Engineer: The site on this Treponema DUF3791 domain-containing protein is mostly helical, with hydrophobic side chains beside a cluster of acids. How does a nanobody cover the greasy part while satisfying the charges?
The target: MNESMQITFMQLRIIRMFAQKMNNSISQAASLLYENGALNFIRQCFDSLHLEGDEGVYEDVERFLNAKGVTVNA
The starting nanobody, numbered sequentially along its chain: QVQLQESGGGLVQAGGSLRLSCAASGRTDSIVETGWFRQAPGKEREFVAAILTFSGRTNYADSVKGRFTISRDNAKNTVYLQMNSLKPEDTAVYYCAAITVDADNNFYRYWGQGTQVTVSS

Modelled complex:
């Protein structure tokens, strides 16, 4: 599996985790992450992020979003 | 639009310690990851350690785990590499590098000029 596909699969798994945590549709979570740069963050930092489990990556993305002023949990 | 400057290199005896610093300036709010790399004469540049800016999560090359610690000063745009139990094979030029959110690829786009670390036996 090439790196581009691995990045895409990670982005999709993280989107699903955010949708579940926010009680949103997959589409709503995807739009939120895309619009706030989180999908690009995953792409840019993939070499570091893929060394972690999905829960760790979720936390890193959440911290990135919080630093941008985006609150993802109620 | 980001400048990186390493400091703290030098000559040290095997078993000794050094602390490297990487000071960032310019548009530092775009930095999402800072890493240390090293290059010994005649070898390819290799990854040493990295730290994510916002979560603080760290990753290390196997060759330095347990001996090197990367950290970030929350109040400064400065990343440190604490190098303990140094070995002659750690001798290299050490570079810091940064990833920014505005890049199209997952590359370290900004690099410092490097600082020499020499470990004598």
């Amino acid at each position: 599996m090439n790196e581009s596909m691995q990045i895409t699969f990670m982005q999709l798994r993280i989107i699903r985790m955010f949708a579940q945590k926010m009680n949103n549709s997959i589409s709503q979570a995807a739009s939120l992450l895309y619009e706030n740069g989180a999908l690009n963050f995953i792409r840019q930092c993939f070499d570091s992020l893929h060394l972690e489990g999905d829960e760790g990556v979720y936390e890193d993305v959440e911290r990135f979003l919080n630093a941008k002023g985006v609150t993802v949990n109620a | 639009q980001v400048q990186l400057q390493e400091s703290g290199g030098g000559l040290v005896q095997a078993g000794g310690s050094l602390r490297l610093s990487c000071a960032a300036s310019g548009r530092t709010d775009s930095i999402v990851e800072t890493g240390w790399f090293r290059q010994a004469p005649g070898k390819e540049r290799e990854f040493v350690a990295a730290i994510l800016t916002f979560s603080g999560r760290t990753n290390y090359a196997d060759s330095v785990k347990g001996r090197f610690t990367i950290s970030r000063d929350n109040a400064k745009n400065t990343v440190y590499l604490q190098m303990n139990s140094l070995k002659p094979e750690d001798t290299a030029v050490y570079y810091c590098a940064a990833i920014t959110v505005d890049a199209d690829n997952n590359f370290y786009r900004y690099w410092g000029q490097g600082t020499q670390v020499t470990v004598s036996s």

Analyst: It starts with CDR1 and CDR2 against the hydrophobic patch, CDR2 also reaching the acids, and CDR3 alongside target Asn40 and Gln44. All structures and outcomes here come from computation, with nothing measured.

Engineer: Could p.Leu52Trp with p.Arg57Lys, both in CDR2, weaken the interaction?

Analyst: Unlikely; predicted binding stays similar. Leu52 packs against target Cys45 and Asp60, whereas tryptophan meets Phe41, Cys45 and Leu49. Lysine keeps Arg57's salt bridges to target Glu52 and Asp60 but misses Glu59 and the Gly56 backbone. The pose shifts, engaging framework Phe37 and Phe47 and disengaging binder Val32. Gains may offset losses, and the starting design remains the incumbent.

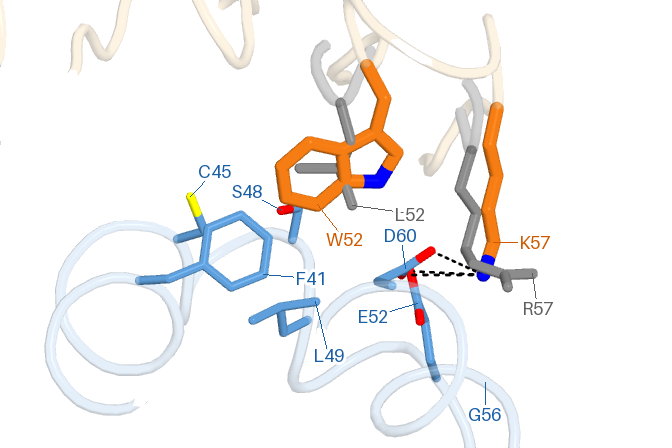
Binder p.Leu52Trp and p.Arg57Lys near target Phe41, Cys45, Glu52 and Asp60, with old side chains gray, new ones orange and target residues blue. Dashes in these pictures mark polar contacts in a single prediction; the description keeps to bonds found in a majority of the models.

Engineer: My budget only covers improvements. Does p.Thr34Ile in CDR1 qualify?

Analyst: It doesn't; predicted binding drops sharply, with no reliable pose. Thr34 has no steady target contact, so the interface offers no explanation.

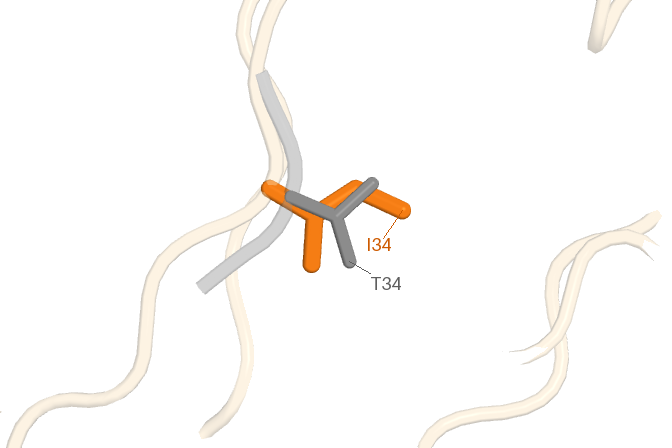
Binder p.Thr34Ile, with no target residue close enough to draw.

Engineer: What does p.Leu52Ile do to the strength of the complex?

Analyst: It weakens it greatly in the prediction, leaving the pose uncertain. Isoleucine is similarly greasy but branches nearer the backbone, which may spoil leucine's fit against target Cys45 and Asp60.

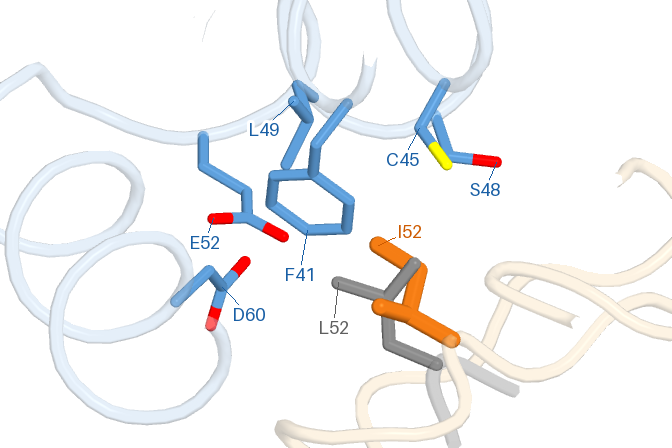
Binder p.Leu52Ile near target Phe41, Cys45 and Asp60.

Engineer: I need something at least as good as the incumbent. Does p.Leu52Arg clear that bar?

Analyst: No, it is predicted to fall far short, without a dependable placement. Although target Asp60 is nearby, a charge probably sits badly beside Phe41 and Cys45.

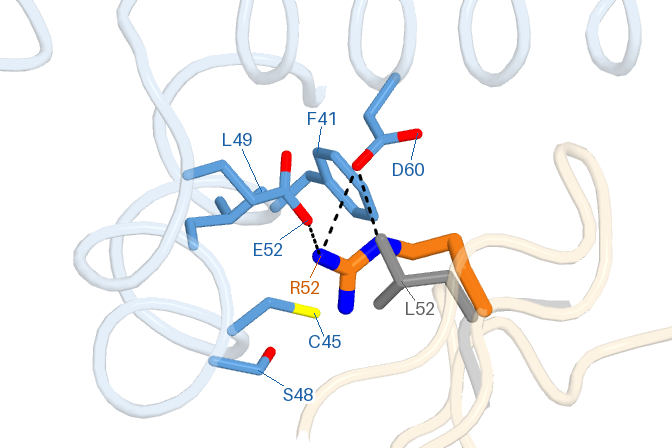
Binder p.Leu52Arg near target Cys45, Leu49 and Asp60.

Engineer: What is the expected affinity change for p.Phe54Val in CDR2?

Analyst: A large predicted decrease, and no convincing complex emerges. Phe54 lies against target Arg63, Phe64 and Ala67, a surface valine is probably too small to cover.

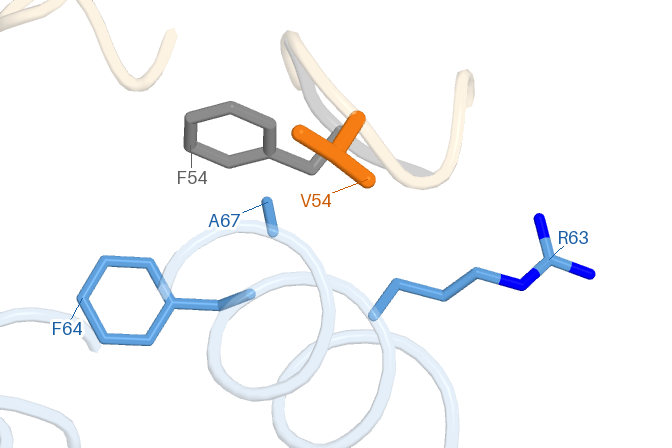
Binder p.Phe54Val, overlaid on the incumbent's pose, near target Arg63, Phe64 and Ala67.

Engineer: Could p.Arg57Glu with p.Asp104Leu in CDR3 weaken the interaction?

Analyst: Yes, severely, according to the prediction, which settles on no pose. Arg57 pairs with target Glu52, Glu59 and Asp60, where glutamate would likely be repelled. Asp104 only grazes target Arg43 and Gln44. Charge reversal is the natural suspect, but the substitutions aren't separated.

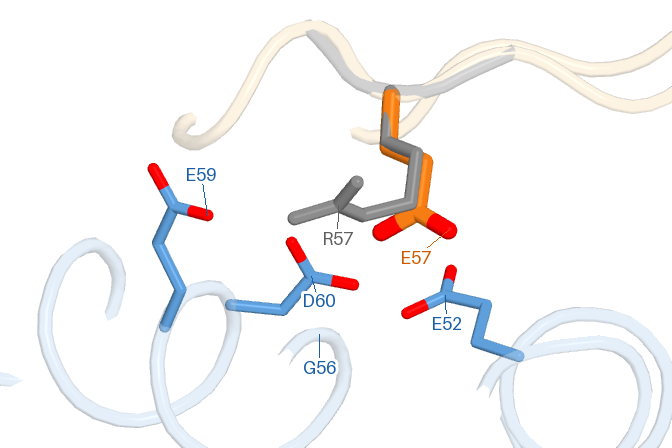
Binder p.Arg57Glu, overlaid on the incumbent's pose, near target Glu52, Glu59 and Asp60.

Engineer: Does p.Glu33Asn in CDR1 with p.Ala103Ser in CDR3 earn a place in my budget?

Analyst: It doesn't; modelled binding falls steeply and the arrangement becomes unreliable. Glu33 hydrogen-bonds to target Ser48, which the shorter asparagine may not reach. Ala103 merely brushes target Asn40 and Gln44, but either substitution could contribute.

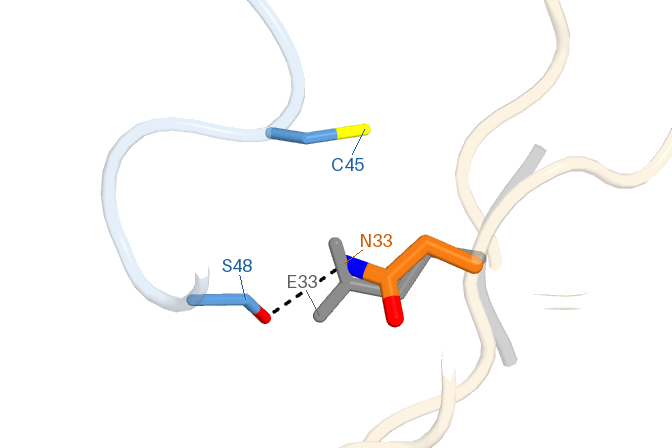
Binder p.Glu33Asn near target Cys45 and Ser48.

Engineer: How does p.Leu52Tyr affect the strength of the complex?

Analyst: It weakens the computed complex greatly, with no trustworthy pose. Bulk alone is a poor explanation, since tryptophan fits alongside Lys57. Perhaps the hydroxyl lacks a partner where leucine meets target Cys45.

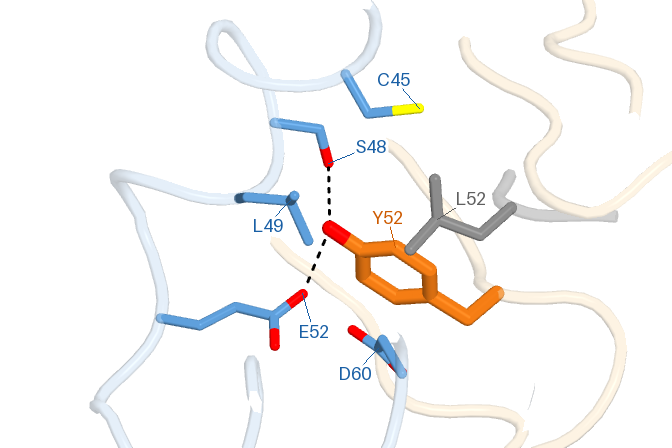
Binder p.Leu52Tyr near target Cys45, Leu49 and Asp60.

Engineer: Does p.Ser55Leu with p.Asn59Phe, both in CDR2, at least match the incumbent?

Analyst: No, it falls far short in the prediction, and its placement is unresolved. Ser55 hydrogen-bonds to target Asp60 and packs against Arg63, while binder Asn59 touches target Leu51. Leucine cannot make that side-chain hydrogen bond and phenylalanine may crowd its surroundings, though their separate effects are unknown.

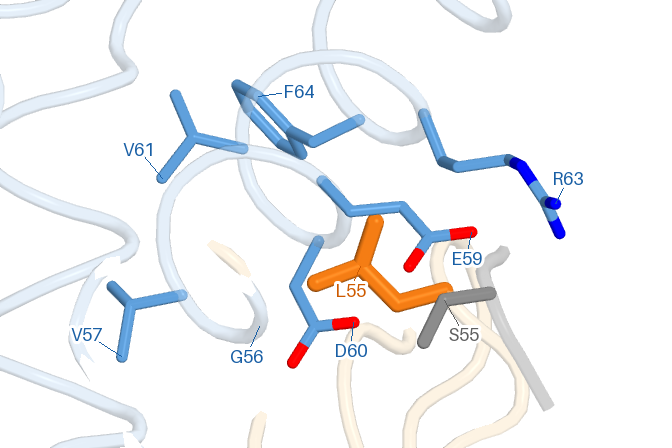
Binder p.Ser55Leu, overlaid on the incumbent's pose, near target Glu59, Asp60 and Arg63.

Engineer: What affinity change should I expect from p.Val32Thr in CDR1?

Analyst: A large predicted decrease, with no credible pose. Val32 nestles against target Phe41, Cys45 and Phe64. Threonine has nearly the same shape, so the likely cost is burying a hydroxyl among nonpolar groups.

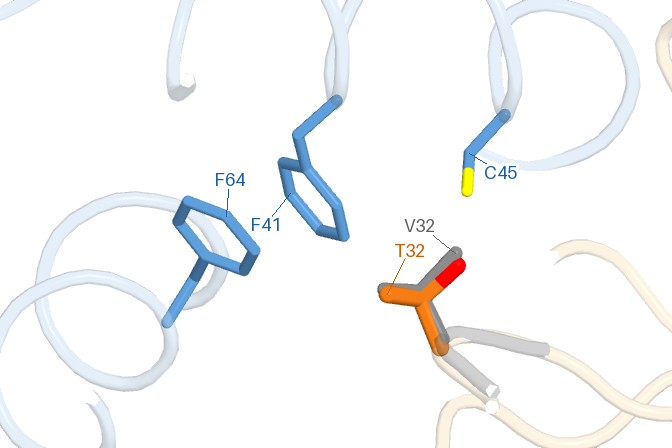
Binder p.Val32Thr near target Phe41, Cys45 and Phe64.

Engineer: Could p.Phe107Tyr in CDR3 weaken the interaction?

Analyst: Unlikely; it is predicted to strengthen it. Phenylalanine only skims target Gln44, while tyrosine packs against it, perhaps because a more polar ring suits that amide. This variant becomes the incumbent.

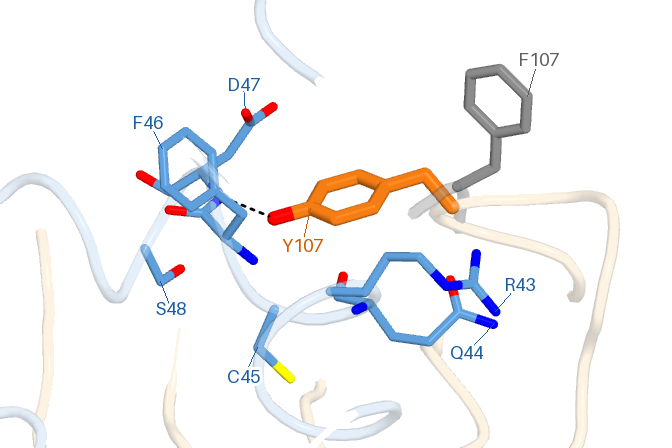
Binder p.Phe107Tyr near target Arg43, Gln44 and Asp47.

Engineer: Does p.Tyr107Asp qualify as an improvement on that?

Analyst: It qualifies; predicted binding goes up. Aspartate loses the ring's packing and has no steady target contact, but binder Asn105 gains a backbone hydrogen bond to target Gln44, and binder Asn106 packs there. The loop may settle better with a more polar residue at 107. Asp107 is carried forward.

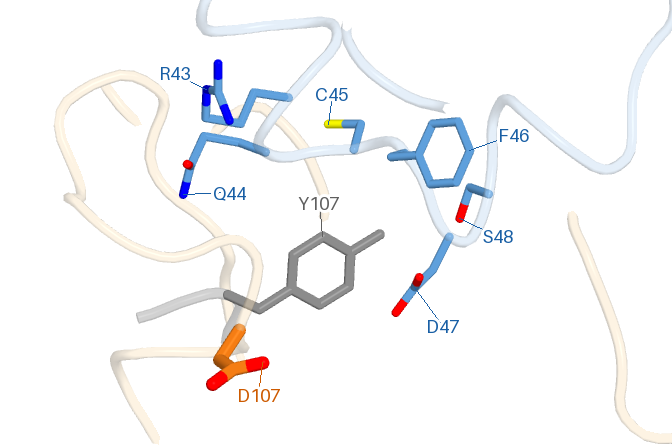
Binder p.Tyr107Asp near target Arg43, Gln44 and Asp47.

Engineer: What does p.Ser55Thr do to the complex?

Analyst: It weakens predicted binding greatly. Threonine keeps serine's hydrogen bond to target Asp60 and adds packing on Glu59, but binder Leu52 and Arg57 stop packing against Asp60. The extra methyl may disturb its neighbours' fit in this design.

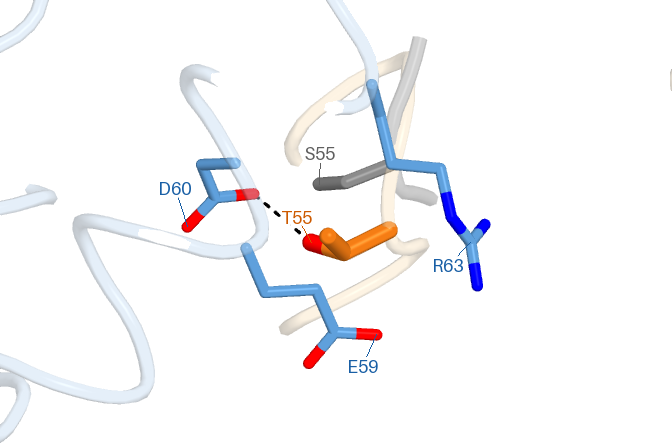
Binder p.Ser55Thr near target Glu59, Asp60 and Arg63.

Engineer: Does p.Ser55Tyr clear the incumbent's bar?

Analyst: No, it is predicted to miss widely, with no settled pose. Its hydroxyl sits on a long ring, probably too bulky for serine's place beside target Asp60 and Arg63.

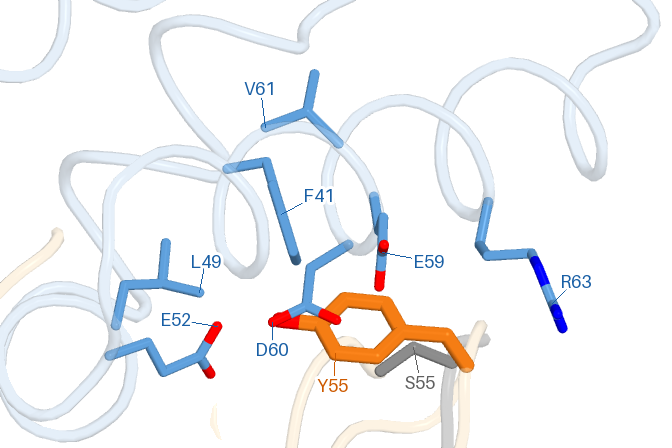
Binder p.Ser55Tyr, overlaid on the incumbent's pose, near target Glu59, Asp60 and Arg63.

Engineer: What is the expected affinity change for p.Phe54Val with Asp107 in place?

Analyst: Again a large predicted decrease and an uncertain pose. The altered CDR3 apparently cannot compensate for losing the ring against target Arg63, Phe64 and Ala67.

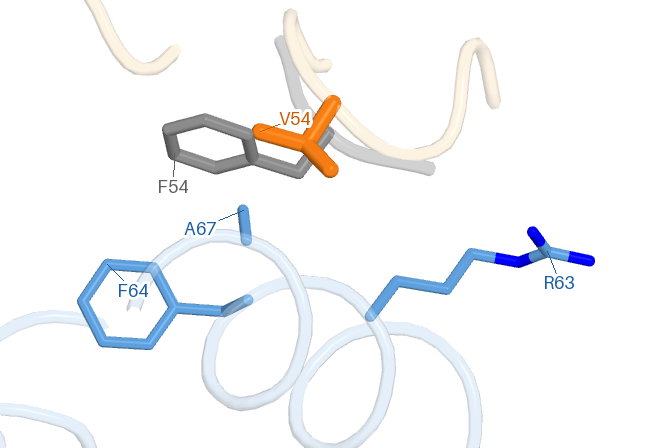
Binder p.Phe54Val near target Arg63, Phe64 and Ala67.

Engineer: Could p.Ser55Thr with p.Tyr108Asn in CDR3 weaken the interaction?

Analyst: Unlikely; predicted binding is far stronger, and both substitutions are kept. Thr55 again hydrogen-bonds to target Asp60 and packs on Glu59 and Arg63. The pose shifts: framework Phe37 and Phe47 reach target Asp47, and binder Glu33 meets target Cys45. Binder Val32 and Leu52 leave Cys45, and Leu52 also leaves Asp60. Since Thr55 alone fares badly, Asn108 makes the difference in its presence. Neither Tyr108 nor Asn108 steadily touches the target, so the effect is presumably indirect, and Asn108 with serine at 55 is untested.

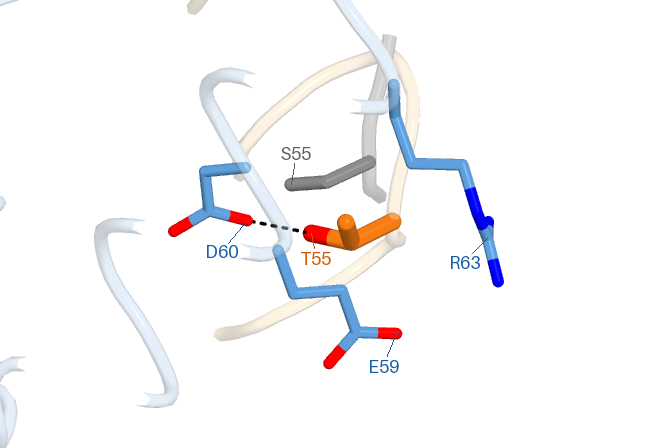
Binder p.Ser55Thr, from the variant also carrying p.Tyr108Asn, near target Glu59, Asp60 and Arg63.

Engineer: Which design comes out best overall?

Analyst: That one, carrying p.Ser55Thr, p.Phe107Asp and p.Tyr108Asn. It is predicted to bind far better than the start, with a confidently modelled interface.
Its sequence: QVQLQESGGGLVQAGGSLRLSCAASGRTDSIVETGWFRQAPGKEREFVAAILTFTGRTNYADSVKGRFTISRDNAKNTVYLQMNSLKPEDTAVYYCAAITVDADNNDNRYWGQGTQVTVSS

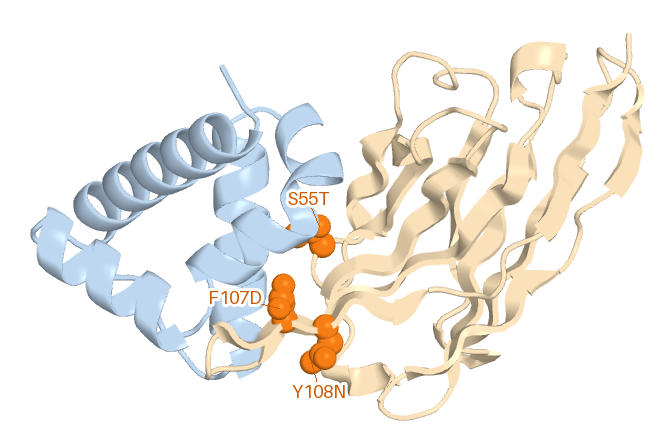
The final complex, with the target pale blue, the binder pale orange and side chains differing from the start as orange spheres.

Engineer: So what does this target want from a binder?

Analyst: The predictions favor nonpolar cover for target Phe41 and Phe64, supplied by binder Val32, Leu52, Val101 and the ring of Phe54. The target's acids suit a positive residue at binder 57 and a small hydroxyl-bearing one at 55, with threonine succeeding only alongside Asn108. In the final model, binder Glu33 and Asn59 hydrogen-bond to target Ser48, framework phenylalanines cover target Asp47, and binder Asp107 and Arg109 hydrogen-bond to target Gln44, consistent with a preference for polarity at that edge.

At binder positions, the predictions argue against a hydroxyl at 32, isoleucine at 34, shrinking 54, bulk at 55 and, less certainly, an acid at 57. At 52, avoid isoleucine, arginine and tyrosine; of the replacements tried, only tryptophan, paired with Lys57, holds level.